Designing a minibinder against a bacterial DUF4258 protein

The target is a bacterial DUF4258 domain-containing protein: MVKRKSLRPAKEPNLMQKIRVALASGDYLDTVHASERQAERNITAPEYEYVLKHGWHEASKDRLDESYDAWNYAIRGRTLEQRELRVIVSFDPAGLLIITVIDLEVA

The starting minibinder is: SEELKRERERLAEEFERLFDEGERELSRPLGIYAEFLPIIRKIDEPEYIRRVIKHLKKRIEWLKEKEQ

All structures and binding outcomes here come from prediction rather than experiment.

The first design makes three binder mutations: I32L, E35T and K54R. I32 grazes the target's T31, Y68 and L97, E35 rests on its V32, and K54 pairs with its D27 and touches A94. The combination is predicted to impair binding, so the starting design remains the parent sequence. Leucine sits more snugly, but threonine hardly reaches V32 and arginine loses the salt bridge, which may outweigh that gain.

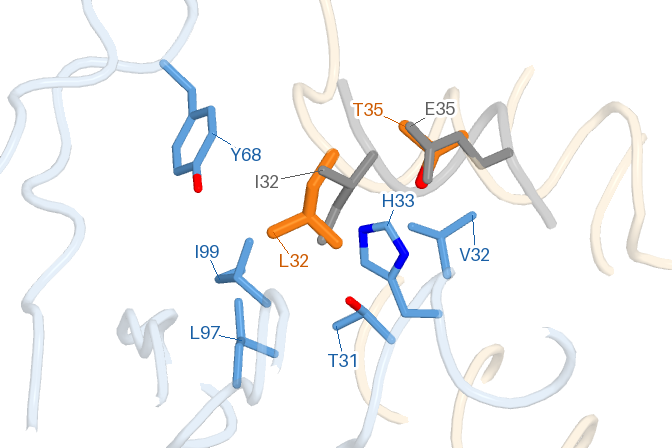
I32L and E35T near the target's T31, V32, Y68 and L97, with old side chains gray, new ones orange and target residues blue. Throughout, dashed lines are the polar contacts of just the one model drawn; a bond that most other predictions lack is treated as absent in the text.

Next come I39V and W62Y. I39 brushes the target's V32, while W62, in the binder's third helix, lies against the target's P93. This design is expected to be a much stronger binder and becomes the parent sequence. V39 makes little contact, but Y62 touches both P93 and the target's Y68. The smaller ring may fit better between these loops, though either mutation could be responsible.

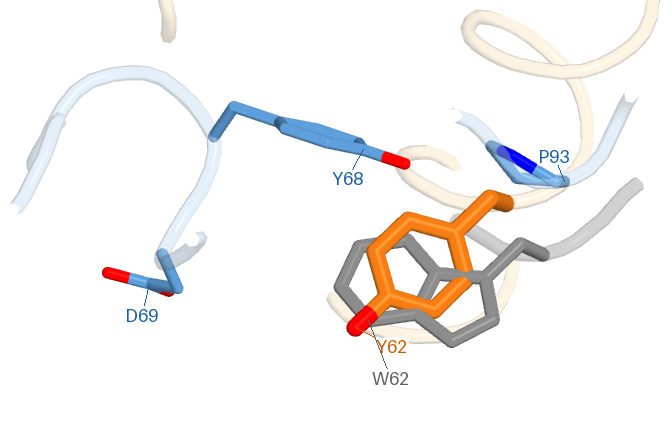
W62Y beside the target's Y68, D69 and P93.

F19Y and E45D alter two residues with no lasting target contact. The pair is expected to hurt and is dropped. Neither replacement reaches the target, yet the binder's P29 and Y62 lose touch with the target's S67 and Y68, respectively. Any effect is presumably indirect.

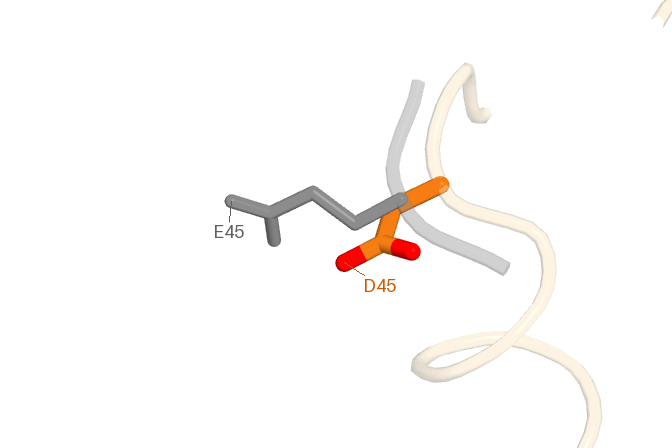
E45D, with no target residue close enough to draw.

Y33R replaces a hydrogen-bond partner of the target's D92, while H55F replaces a histidine nestled against its L29, A94, G95 and L97. Together they are predicted to be tolerated, without gain, so the parent sequence stays. R33 forms a salt bridge to the target's D65, and F55 extends to its Y28 and D92. The binder's R28 loses its salt bridge with the target's D69, so gains and losses may cancel.

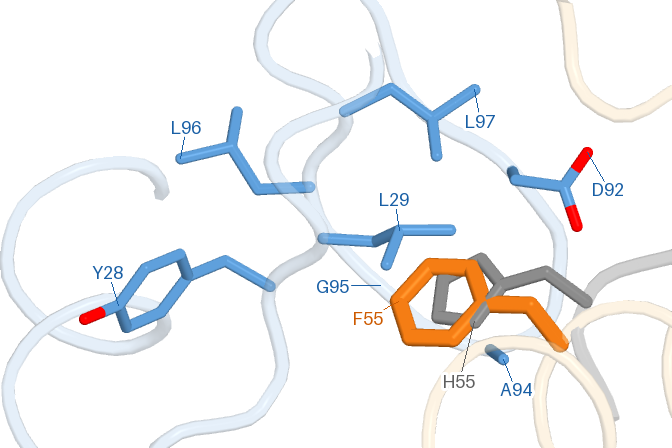
H55F among the target's Y28, L29, D92, A94 and L97.

H55F returns with D20R and Y48Q. D20 is off the interface, while Y48 touches the target's L29 and hydrogen-bonds to its D30 backbone. The trio is predicted to improve binding, and all three are kept. R20 and Q48 make no steady contact, but F55 adds the target's Y28 to the histidine's contacts. Phenylalanine plausibly suits this largely nonpolar patch, although its contribution is not isolated.

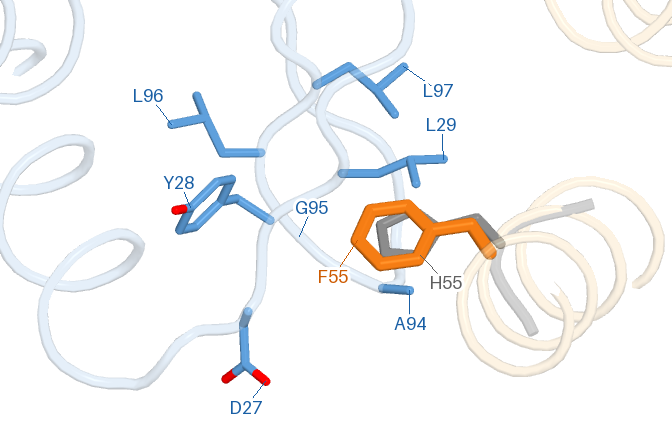
H55F against the target's Y28, L29, A94, G95 and L97.

K58D and Y62F change residues touching the target's A94 and its Y68 and P93, respectively. Predicted binding is essentially unchanged, and neither is adopted. D58 still meets A94, and F62 retains P93 but loses Y68. Neither the positive charge at 58 nor the hydroxyl at 62 appears essential.

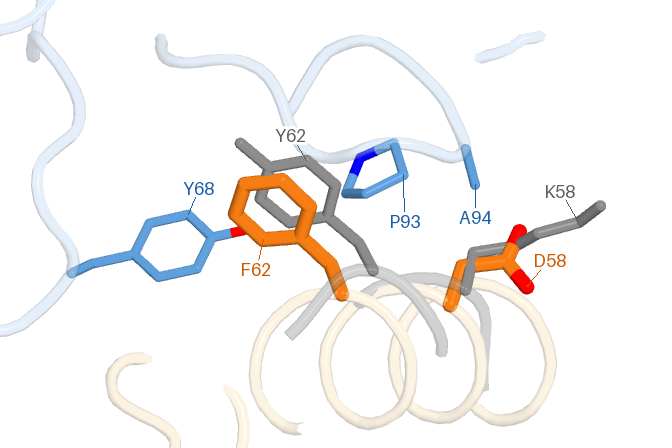
Y62F and K58D near the target's Y68, P93 and A94.

V39E changes a loop residue now out of steady contact, and F55A removes the ring covering the patch around the target's L29 and L97. This is predicted to be severely damaging, and the design is discarded. No reliable bound arrangement emerges. Alanine probably leaves the patch uncovered, though the new charge at 39 could contribute.

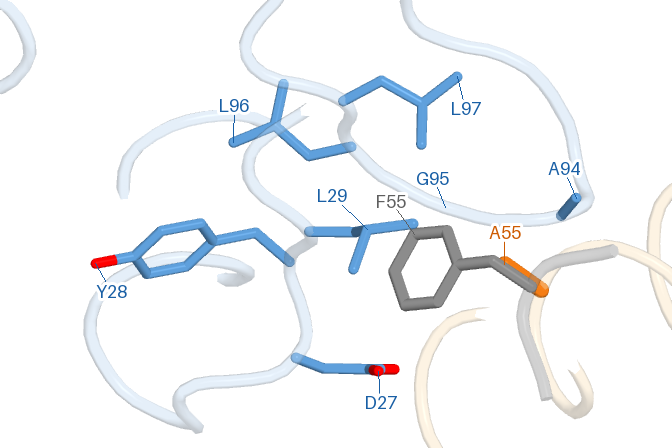
F55A and the target's Y28, L29, A94 and L97.

V39G and F55R revisit the same loop residue and patch-covering ring. They are predicted to destabilize the complex greatly and are also set aside. Again the binder finds no convincing placement. Arginine has bulk but brings charge to a greasy surface, while glycine may loosen the loop. Since both designs change both positions, the causes cannot be separated.

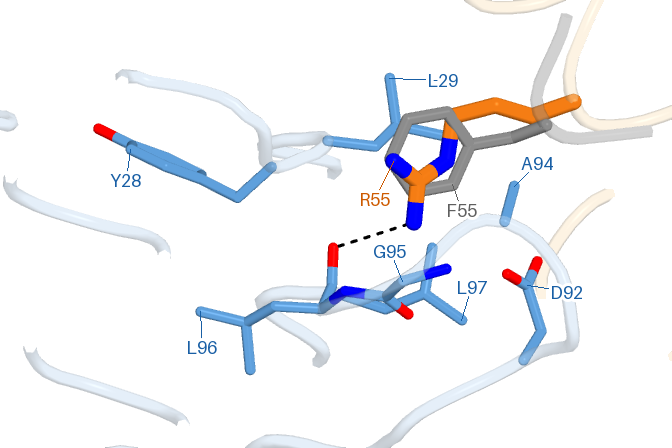
F55R and the target's L29, D92, A94 and L97.

F36N and L63E make two hydrophobic residues polar. F36 contacts the target's L29, T31 and A34, and L63 its Y68. The changes are predicted to be tolerated, leaving the parent sequence in place. N36 only skims the target's V32, and E63 loses contact. New interactions elsewhere, including a salt bridge from the binder's K54 to the target's D27, may compensate.

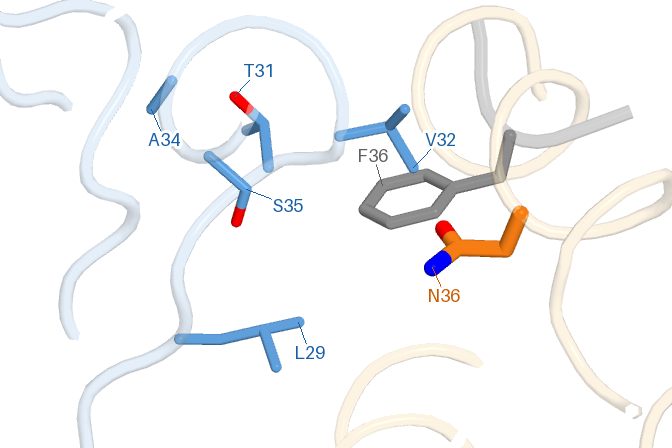
F36N near the target's L29, T31, V32 and A34.

F36W enlarges that same ring, while K66Q removes a salt bridge to the target's D69. The result is expected to be a stronger binder and becomes the parent sequence. Q66 has no steady partner, but W36 spans the target's L29, D30, T31 and V32. The binder's E35, K54 and K58 also pick up the target's V32, D27 and P93, respectively. Broader coverage may explain the gain, though K66Q could share the credit.

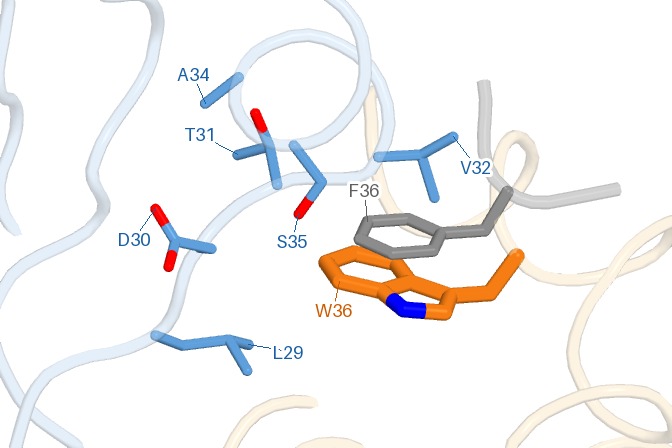
F36W along the target's L29, D30, T31 and V32.

W36F reverses that enlargement, paired with K58H, which replaces a lysine lying across the target's P93 and A94. This design is expected to be a weaker binder and is not kept. Of the old target contacts, F36 retains only L29 and T31, and H58 only A94. Less coverage at both sites is a plausible cause.

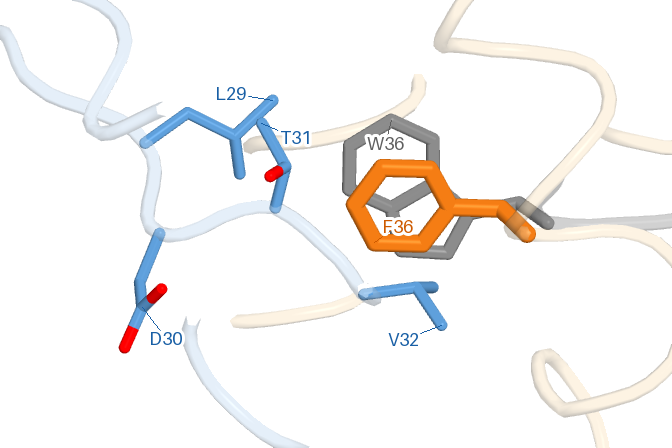
W36F beside the target's L29, D30, T31 and V32.

W36F is then combined with E45D, changing the tryptophan along the target's 29–32 stretch and a residue outside the interface. The pair is predicted to be neutral, so the parent sequence stands. F36 touches the target's L29, T31 and A34, and the binder's Y62 regains the target's Y68 as other contacts fade. Tryptophan's advantage therefore seems to depend on context.

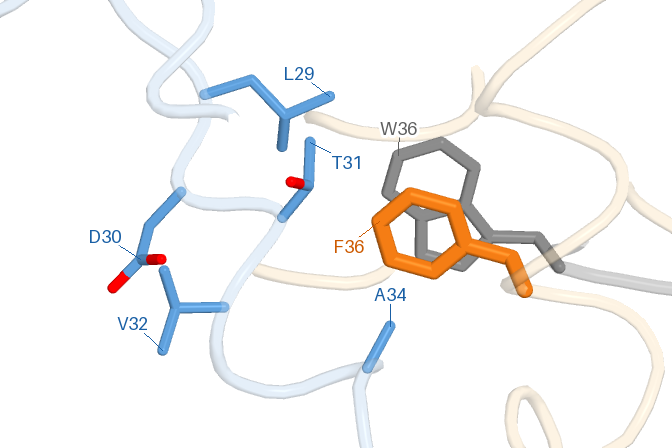
W36F near the target's L29, T31, V32 and A34.

Another design joins W36F to E35D and E67M. Next to W36, E35 touches the target's V32 and hydrogen-bonds to its H33 backbone, while E67 has no steady contact. These mutations are predicted to impair binding sharply and are rejected. The binder shifts: D35 bonds to the target's Y68 instead, and F36 and M67 make no lasting contact. Shortening both neighbors may release the grip around V32.

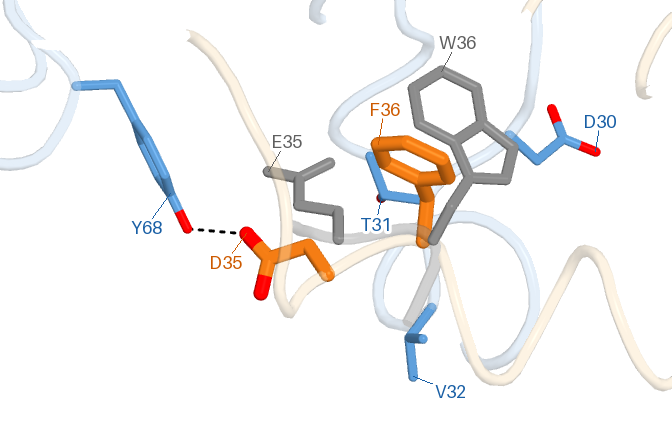
W36F and E35D near the target's D30, T31, V32 and Y68, with the old binder laid onto the new pose.

Y33R, R59K and Y62W come next. Y33 hydrogen-bonds to the target's D92, R59 forms a salt bridge with D92 and leans on the target's Y68, and Y62 covers its P93. The set is expected to hurt badly and goes no further. R33 pairs with D92 and W62 keeps P93, but K59 only grazes that loop. Since Y33R was tolerated earlier, suspicion falls more on losing arginine's broad charged group at 59 or restoring tryptophan at 62.

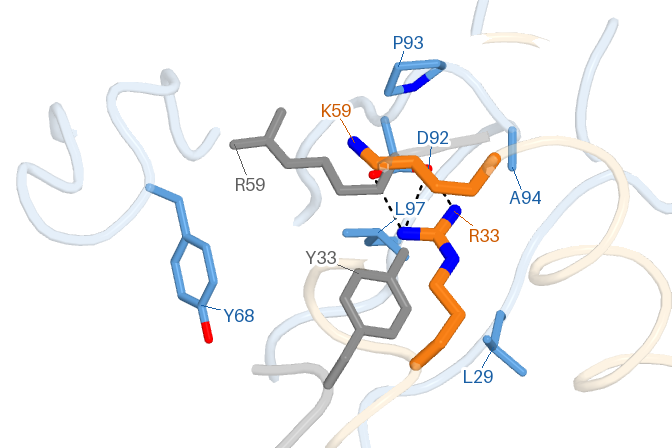
Y33R and R59K around the target's Y68, D92 and P93.

Y33N and R59W replace both of those partners of the target's D92. The prediction is a greatly destabilized complex, and the parent sequence is retained. No dependable binding geometry appears. Asparagine may be too short to reach the aspartate, and tryptophan cannot balance its charge.

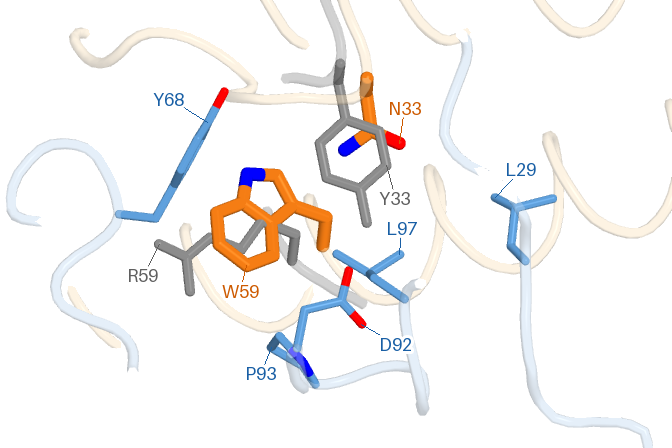
R59W and Y33N around the target's Y68, D92 and L97.

K54E and Y62E put acids in place of the lysine paired with the target's D27 and the ring on its P93. They are predicted to be damaging and are left behind. E62 still touches P93, but E54 merely brushes the target's A94, and the binder's R59 loses its salt bridge to the target's D92. Added negative charge probably suits these aspartate-bearing loops poorly.

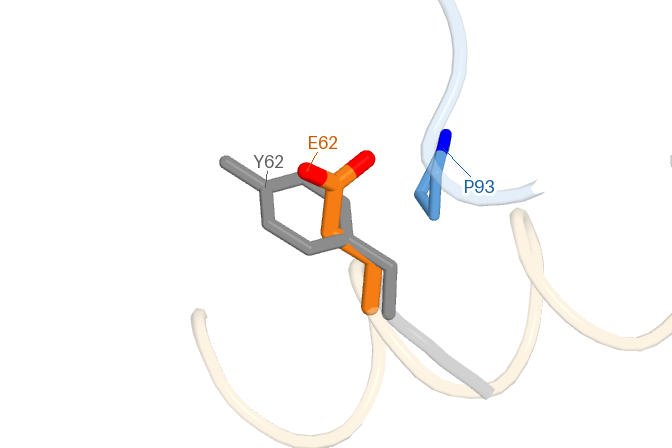
Y62E beside the target's P93.

Y33F, W36F and R59S trim both partners of the target's D92 and the tryptophan along its 29–32 stretch. This design is expected to be a far weaker binder and is not adopted. F36 holds the target's L29, T31 and A34, and S59 hydrogen-bonds to D92, but F33 makes only glancing contact. Losing both the tyrosine hydroxyl and the arginine charge is the likeliest explanation.

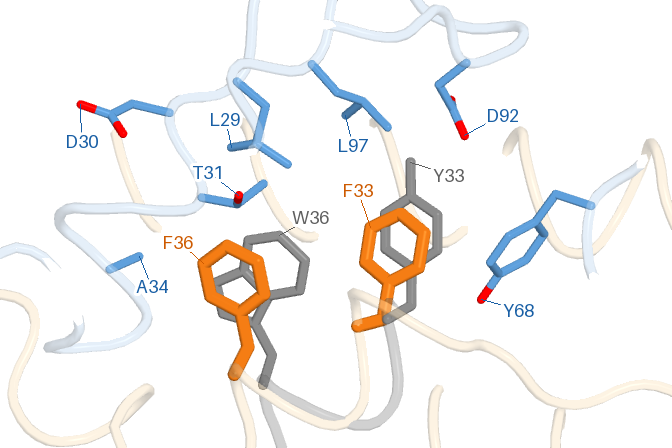
W36F and Y33F near the target's L29, T31, D92 and L97.

The best design overall carries D20R, F36W, I39V, Y48Q, H55F, W62Y and K66Q. It has a confidently modelled interface and is expected to be a much stronger binder than the starting design: SEELKRERERLAEEFERLFREGERELSRPLGIYAEWLPVIRKIDEPEQIRRVIKFLKKRIEYLKEQEQ

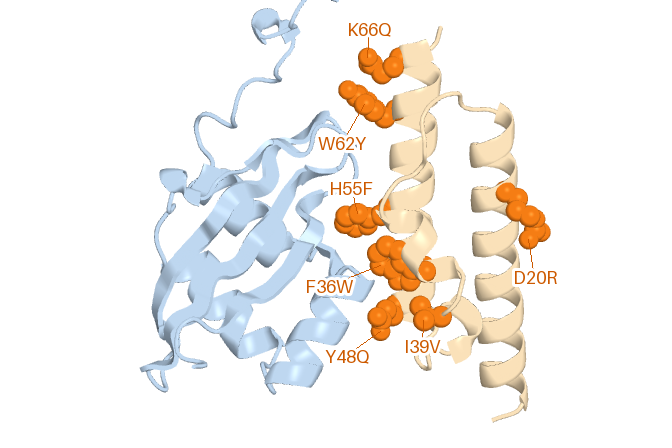
The final complex, with the target pale blue, the binder pale orange and side chains that differ from the start as orange spheres.

For this target, the predictions favor nonpolar coverage combined with polar partners for its aspartates. Binder position 55 suits phenylalanine over the target's Y28, L29, A94, G95 and L97, and position 62 suits tyrosine or phenylalanine against its P93. Tryptophan at 36 covers the target's 29–32 stretch, though smaller residues can be tolerated. Glutamate at 35 reaches the target's V32 and H33 backbone, lysine at 54 pairs with its D27, and tyrosine at 33 and arginine at 59 together hold its D92.

The predictions disfavor replacing both D92 partners, shortening E35, swapping K54 for arginine or glutamate, and putting alanine or arginine at 55 alongside glutamate or glycine at 39. Every design changes several residues, so these preferences are inferences from combinations.